# Tuning a nanobody against holo-[acyl-carrier-protein] synthase

The target, bacterial holo-[acyl-carrier-protein] synthase: MIVNVGLDMIEVARIRHALEDRAIGRRFRARVYTKKEIEYCEGKQQGKYESYAGRFAVKEAVMKALGRGWGSKVSWQEIEALPSPGGKPEIYLHNKTSAFARQLGIKHWSLSITHTESYAMAYVIALGD

The starting binder, a nanobody (VHH): QVQLQESGGGLVQPGGSLRLSCAASGDISDIITVGWYRQAPGHQRELVAVKASNGGPKYTESVKGRFTISRDNARKMVYLQMNSLKPEDTAVYYCNAYKVDFSRSGPSLYDYWGQGTQVTVSS

The two are predicted to dock like this:
Amino acid sequence: MIVNVGLDMIEVARIRHALEDRAIGRRFRARVYTKKEIEYCEGKQQGKYESYAGRFAVKEAVMKALGRGWGSKVSWQEIEALPSPGGKPEIYLHNKTSAFARQLGIKHWSLSITHTESYAMAYVIALGD
Amino acid sequence: QVQLQESGGGLVQPGGSLRLSCAASGDISDIITVGWYRQAPGHQRELVAVKASNGGPKYTESVKGRFTISRDNARKMVYLQMNSLKPEDTAVYYCNAYKVDFSRSGPSLYDYWGQGTQVTVSS
């Protein structure tokens, strides 16, 4: 059963500029991304900023799918997008964000990420039983 | 919470020059980029010039070598020097600031826009 859906698109350059800013970038990176996400993105030879932008779009899309009323119940770092062993990106929710999703009847997530050099887009489907 | 006000637009003949100014006020902390956009009647708003805190400015191809963006942090001003103006440059020009807001639930990314200033290059 589909509980809700979320979609987000972001310019890669906006994420690049935020991450590269000397006064802002370290704090932006630390507040948005998990250590595992940072490790994954920084390990890429090509498409580092596309990968960061994709994960940003996933987090935004998940927040949209959680709808109104999430307030302080959801955190950016508690929404994690990492490759599965097969290489397909998957969503992992943690802590309060996971608990809030369960309250809404959400059991599983389906995720698609795509990007060009200019844009990243994420589409998520929140699924219940 | 960022307020932007453009000035310096007007009517100019082809080959002429104008300098646009953008005064920024309010909470100008955590601005990632400043820029200029333009919109001609019947067209989408398009990027003209952008300047990040690190690195040189970037321009759309049609204005390279003719337009120069600059920033005066002490005066909280952004400028666009426009030289060798062409009728195709006729548009409303908008100042833009792109900012991170680190409040509450995590970072938000916001664009702030001025009201625009008209530039008309008459043949």

The site is mostly helical. One target stretch presents R14, H17, A18 and E20, followed by a loop carrying D21, R22 and I24. Nearby, F28, V32, F56 and W76 form a hydrophobic patch bordered by R27 and R31. The binder's CDR1 and CDR2 lie around H17 and the loop, while CDR3 reaches from R14 across the patch. Numbering is sequential along each chain, with no antibody scheme.

All structures and binding effects here are predictions from modelled interfaces, not measurements. Each design mutates the template, the best binder so far, and is compared with it.

## 1. I31L, P107D and L109Y

Is predicted binding enhanced by the I31L, P107D and L109Y variant? No, it is greatly diminished, and the template stays.

In the template, CDR1's I31 only grazes target D21 and I24. In CDR3, P107 rests against target F28, R31, V32 and W76, and L109 against F28 and F56. The variant has no reliable pose. Burying aspartate in a hydrophobic patch is a plausible cost, but any of the mutations could be responsible.

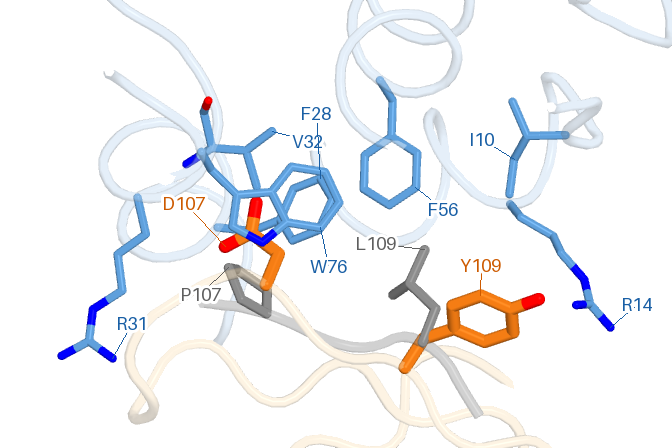
L109Y and P107D, laid onto the template's pose near target F28, R31, F56 and W76, with old side chains gray, new ones orange and target residues blue. Dashes in these pictures mark polar contacts in a single prediction; the text goes by what most predictions agree on, which may be fewer bonds.

## 2. D111W

What happens to binding when the binder carries D111W? It is predicted to deteriorate sharply, so the template is kept.

D111 in CDR3 forms a salt bridge with target R14. Tryptophan removes the negative charge and adds a bulky ring, and the binder no longer settles convincingly on the target. The bridge may well be an anchor, although crowding could also contribute.

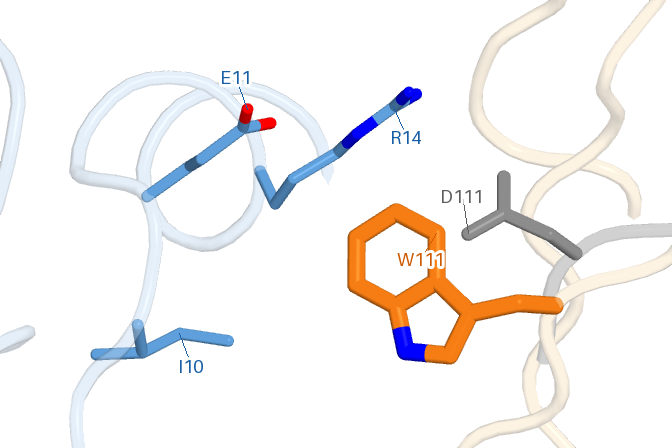
D111W with target I10, E11 and R14.

## 3. Y98R

Will Y98R let the binder engage the target more strongly? No, less strongly by prediction, and the mutation is dropped.

Y98 in CDR3 lies against target R14. Arginine keeps that contact and gains a salt bridge to target E11, but brings its own positive charge close to R14. That repulsion seems to outweigh both the bridge and new packing elsewhere, by binder I32 on target D21 and I24 and by binder V100 on F28.

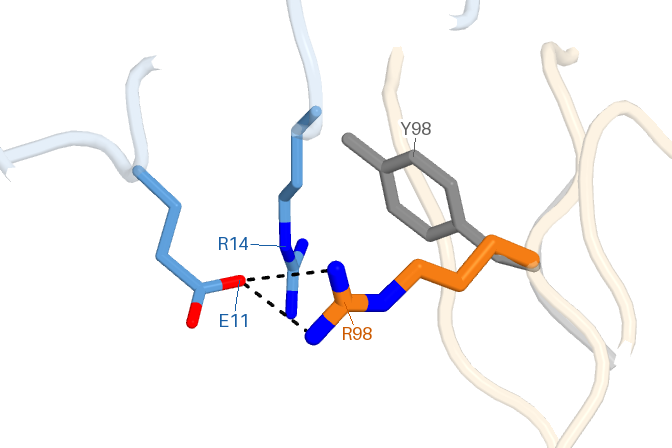
Y98R with target E11 and R14.

## 4. L109I

Following L109I, how does the binder compare with the template? It is expected to bind worse, so leucine stays.

L109 touches both F28 and F56 of the target, whereas isoleucine reaches only F56. Binder V100 picks up F28, but the backbone of binder F102 loses its hydrogen bond to target R31. Isoleucine is similarly hydrophobic but branches nearer the backbone, which may shift how CDR3 sits.

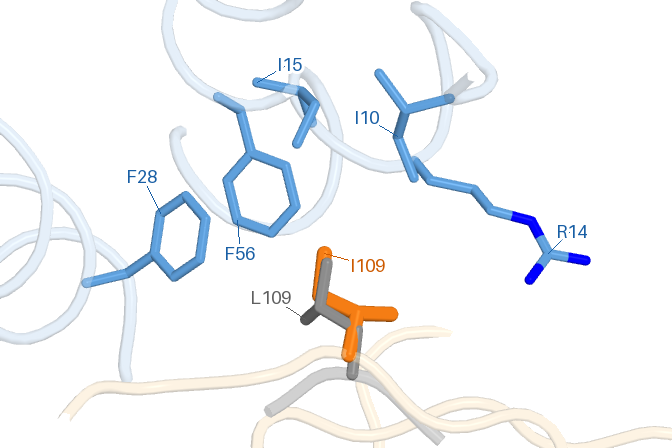
L109I with target F28, F56 and nearby residues.

## 5. Y98L

Is predicted binding enhanced by the Y98L variant? Yes, and this design becomes the template.

Like tyrosine, leucine leans on target R14. Binder I32 gains contact with target D21 and I24, and V100 with F28, while L109 slips off F56. The same gains appear with Y98R, so they cannot explain the outcome alone. A smaller, neutral side chain probably permits that fit without placing a positive charge beside R14.

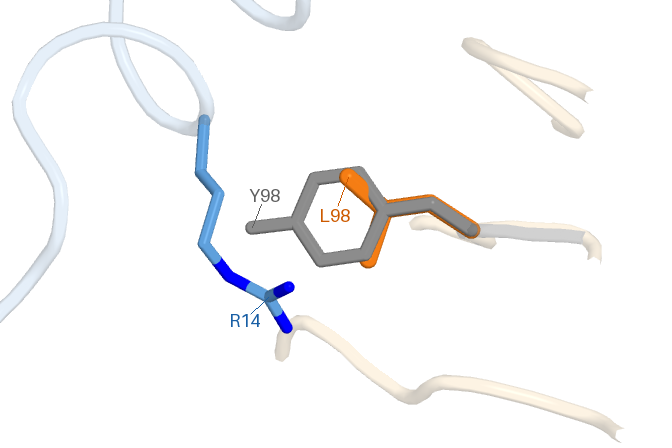
Y98L with target R14.

## 6. N54T, S105R and P107E

What happens when the binder carries N54T, S105R and P107E? Predicted binding deteriorates, and none is carried forward.

In CDR2, N54 hydrogen-bonds to the backbone of target E20, whereas threonine only brushes E20 and R22. In CDR3, S105's backbone bond to target W76 gives way to an arginine that bonds to the G67 backbone and lies against R68. Glutamate at 107 abandons proline's contacts with target F28, R31 and V32, and scarcely reaches E60 and W76.

Binder F102 also trades target I24 and R27 for V32, while D30 gains a salt bridge to R27. CDR3 appears to be displaced, perhaps because an acid suits the hydrophobic patch poorly, but no mutation is isolated.

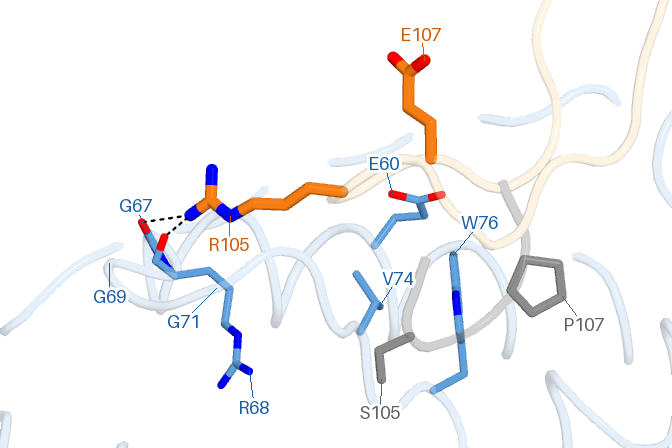
S105R and P107E with target E60, G67, R68 and W76, the old binder laid onto the new pose.

## 7. I31R

Will I31R let the binder engage the target more strongly? No, the prediction is far weaker engagement, and the template stands.

Binder I31 makes only glancing contact with target D21. Arginine might seem a good partner for that acid, yet the variant yields no trustworthy pose. So faint a contact does not explain the loss. Isoleucine may instead support the shape of CDR1.

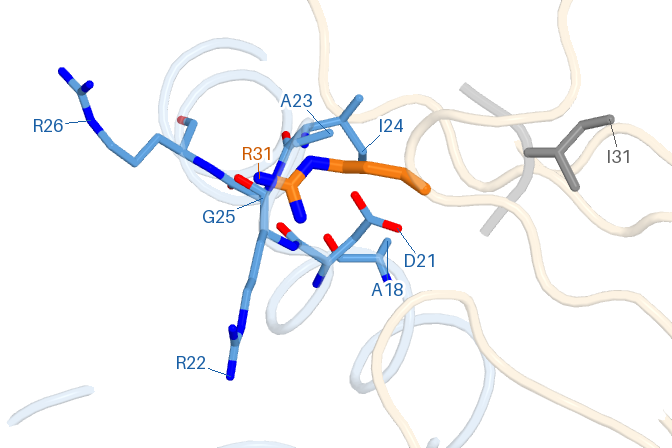
I31R laid onto the template's pose, near target D21, R22 and I24.

## 8. D30Y

Following D30Y, how does the binder compare with the template? It is predicted to bind comparably, and the mutation is not adopted.

D30 in CDR1 sits against target I24. Tyrosine preserves that contact and adds a hydrogen bond to target R27. A bond this near the edge of the site may compete with water and so bring little net gain.

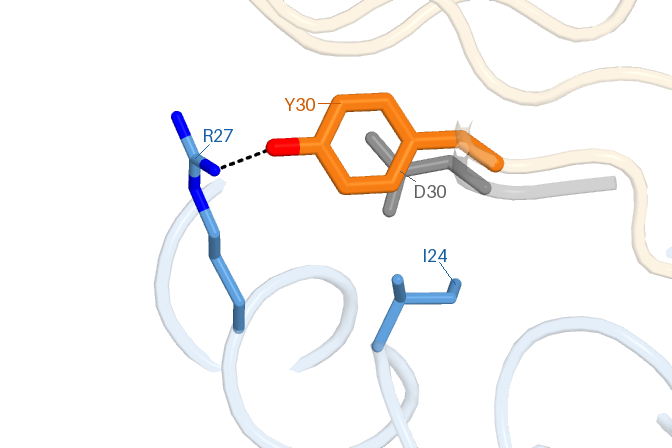
D30Y with target I24 and R27.

## 9. P107V

Is predicted binding enhanced by the P107V variant? Yes, and it joins Y98L in the template.

Valine keeps proline's contacts with target F28, R31 and V32 and extends to F56. Binder S105 now nestles against target S75, and its hydrogen bond with W76 becomes backbone to backbone, though V100 loses F28 and L109 loses R14. Valine probably fills the patch better while freeing the loop from proline's ring. A nonpolar preference here also fits the losses in both designs with an acid at 107.

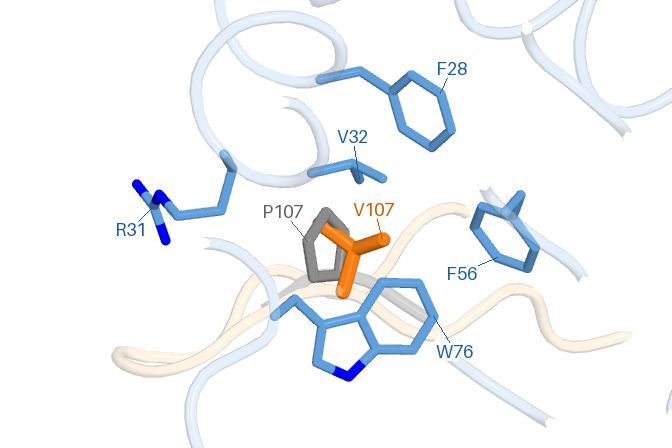
P107V with target F28, R31, V32, F56 and W76.

## 10. A52K

What happens when the binder carries A52K? Binding is expected to deteriorate, so alanine remains.

A52 in CDR2 touches target H17. Lysine does too, but forms no salt bridge with nearby E20. The contacts offer no clear explanation, though a long, charged side chain may be costly to fit where a methyl group suffices.

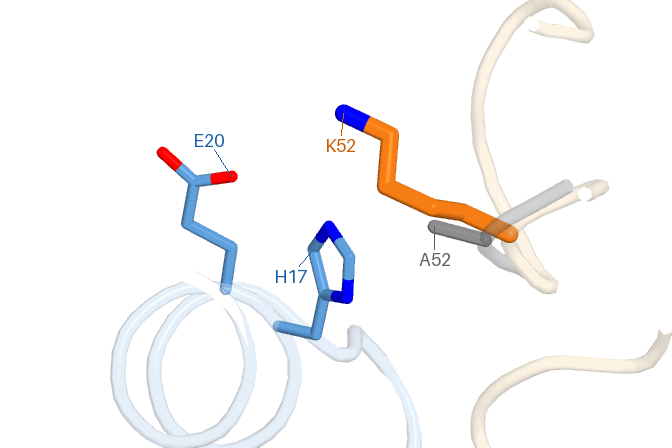
A52K with target H17 and E20.

## 11. D30N, T33H and N54R

Will D30N, T33H and N54R let the binder engage the target more strongly? Yes, more strongly by prediction, and all enter the template.

In CDR1, asparagine at 30 loosens the contact with target I24, while histidine at 33 keeps threonine's packing against target H17 and adds a hydrogen bond to it. In CDR2, arginine at 54 gives up the bond to the E20 backbone and lies along target E20 and R22, despite sharing R22's charge. The new bond to H17 is an appealing explanation, but the credit belongs to the set.

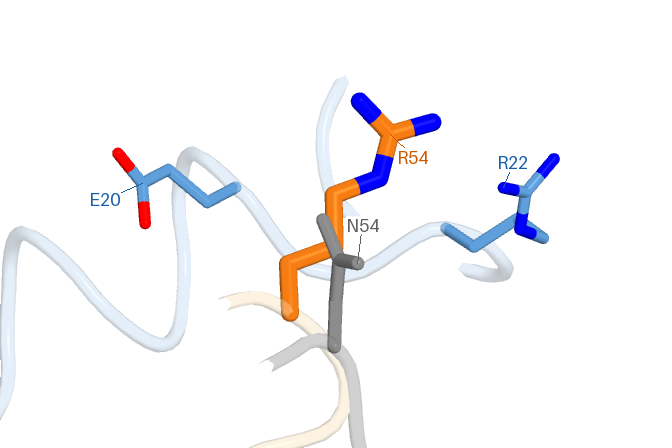
N54R with target E20 and R22.

## 12. H33R, S53W and G106S

Following H33R, S53W and G106S, how does the binder compare with the template? It is predicted to bind worse, and the template is unchanged.

Arginine at 33 still touches target H17 but loses the hydrogen bond. Much like Y98R, it reaches target E11 at the price of approaching R14. Tryptophan at 53 replaces serine's hydrogen bond to target D21 with packing against D21 and R22. G106 in CDR3 skims target R31 and W76, whereas serine there meets W70.

Binder S105 also loses its backbone bond with W76, and V107 leaves F56. Lost bonds, repulsion and a shifted CDR3 could each contribute.

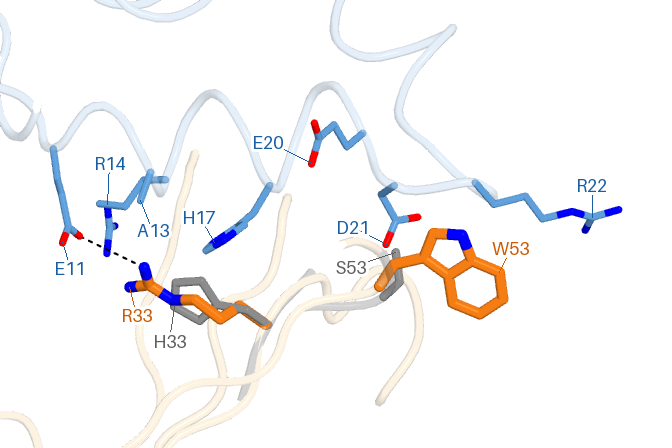
H33R and S53W with target E11, R14, H17, D21 and R22.

## 13. I31S

Is predicted binding enhanced by the I31S variant? No, it is greatly diminished, and isoleucine is retained.

Binder I31 hardly meets target D21, and serine makes no lasting contact at all, a difference too small to explain the result. With both long arginine and small serine faring so badly, the likelier reading is that CDR1 needs isoleucine's hydrophobic bulk to hold its shape.

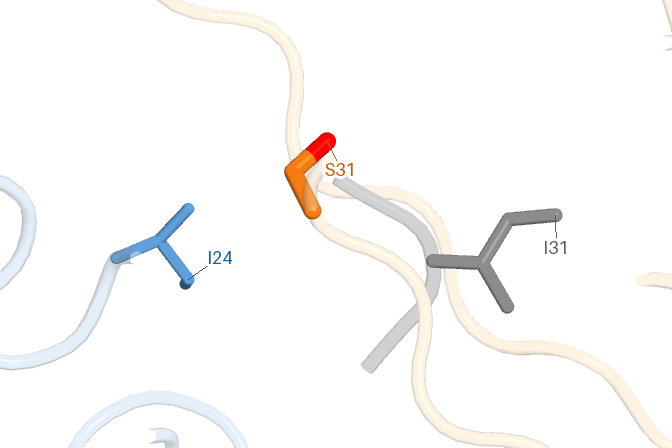
I31S with target I24.

## 14. I32Q

What happens when the binder carries I32Q? Predicted binding deteriorates severely, so the template stays.

I32 in CDR1 is tucked among target H17, A18, D21 and I24. With glutamine, no dependable pose emerges. This niche probably favors a compact nonpolar side chain over an amide that needs hydrogen-bond partners.

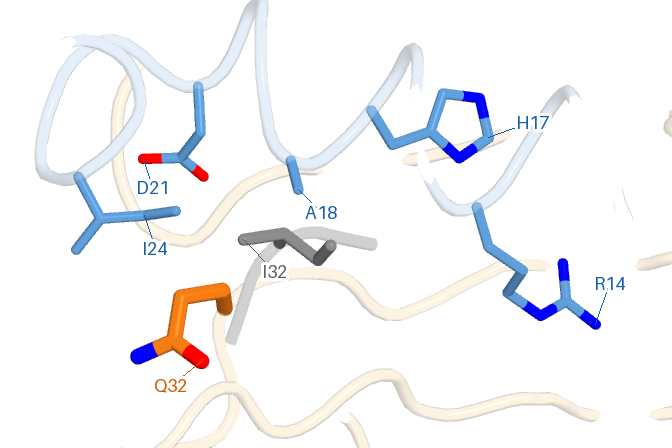
I32Q with target H17, A18, D21 and I24.

## 15. S53D, L98P and S105P

Will S53D, L98P and S105P let the binder engage the target more strongly? No, far less strongly by prediction, and none is kept.

In the template, S53 hydrogen-bonds to target D21, L98 rests on R14, and S105 pairs its backbone with that of W76. The variant cannot be placed with confidence. Aspartate would face another acid, and prolines restrict the backbone and lack its hydrogen-bond donor, so each mutation is a plausible cause.

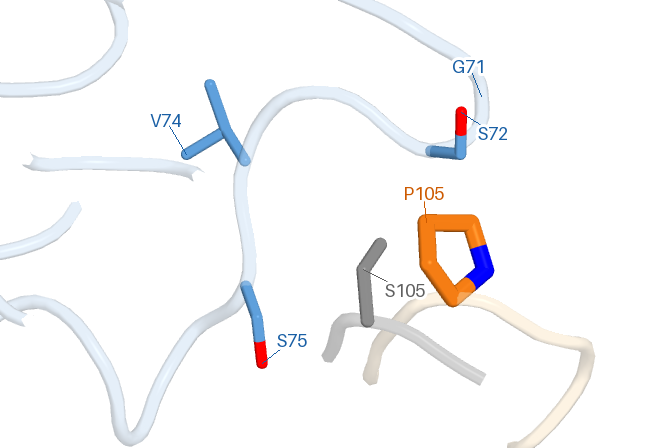
S105P with target G71, S72, V74 and S75.

## What the target wants

The best design, from step 11, carries D30N, T33H, N54R, Y98L and P107V. Its modelled interface is confident, and it is predicted to bind far better than the starting nanobody.

Its sequence: QVQLQESGGGLVQPGGSLRLSCAASGDISNIIHVGWYRQAPGHQRELVAVKASRGGPKYTESVKGRFTISRDNARKMVYLQMNSLKPEDTAVYYCNALKVDFSRSGVSLYDYWGQGTQVTVSS

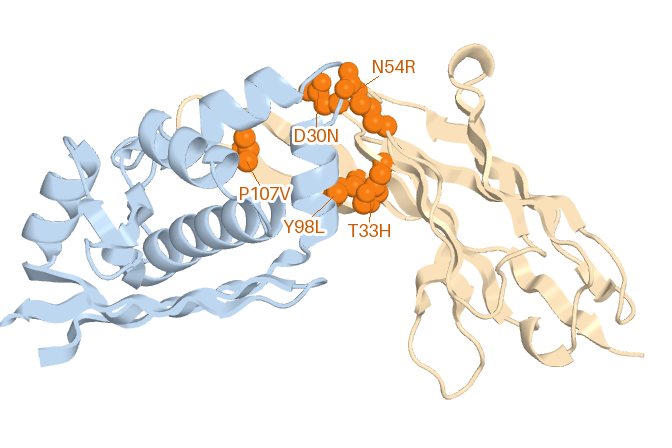
The final complex, with the target pale blue, the binder pale orange and side chains that differ from the start as orange spheres.

The predictions favor nonpolar CDR3 side chains over target I24 and the F28, V32, F56 and W76 patch: valine at 107 and leucine at 109, alongside the unmutated V100 and F102. The backbones of binder S103 and S105 add hydrogen bonds to target R31 and W76. At target R14, the preferred pairing is an acid at 111 and a neutral leucine at 98.

Around target H17 and D21, the models favor isoleucine at binder 32, a small residue at 52 and serine as a hydrogen-bond partner at 53. Isoleucine at 31 appears essential despite its slight contact. H33 and R54 are supported only as a set with N30, and position 30 seems tolerant.

The predictions argue against positive charge beside target R14, even with a bridge to E11, and against polar replacements at binder 31 or 32. Acids at 107 and new prolines in CDR3 also look unfavorable, though they appear only in combination with other mutations.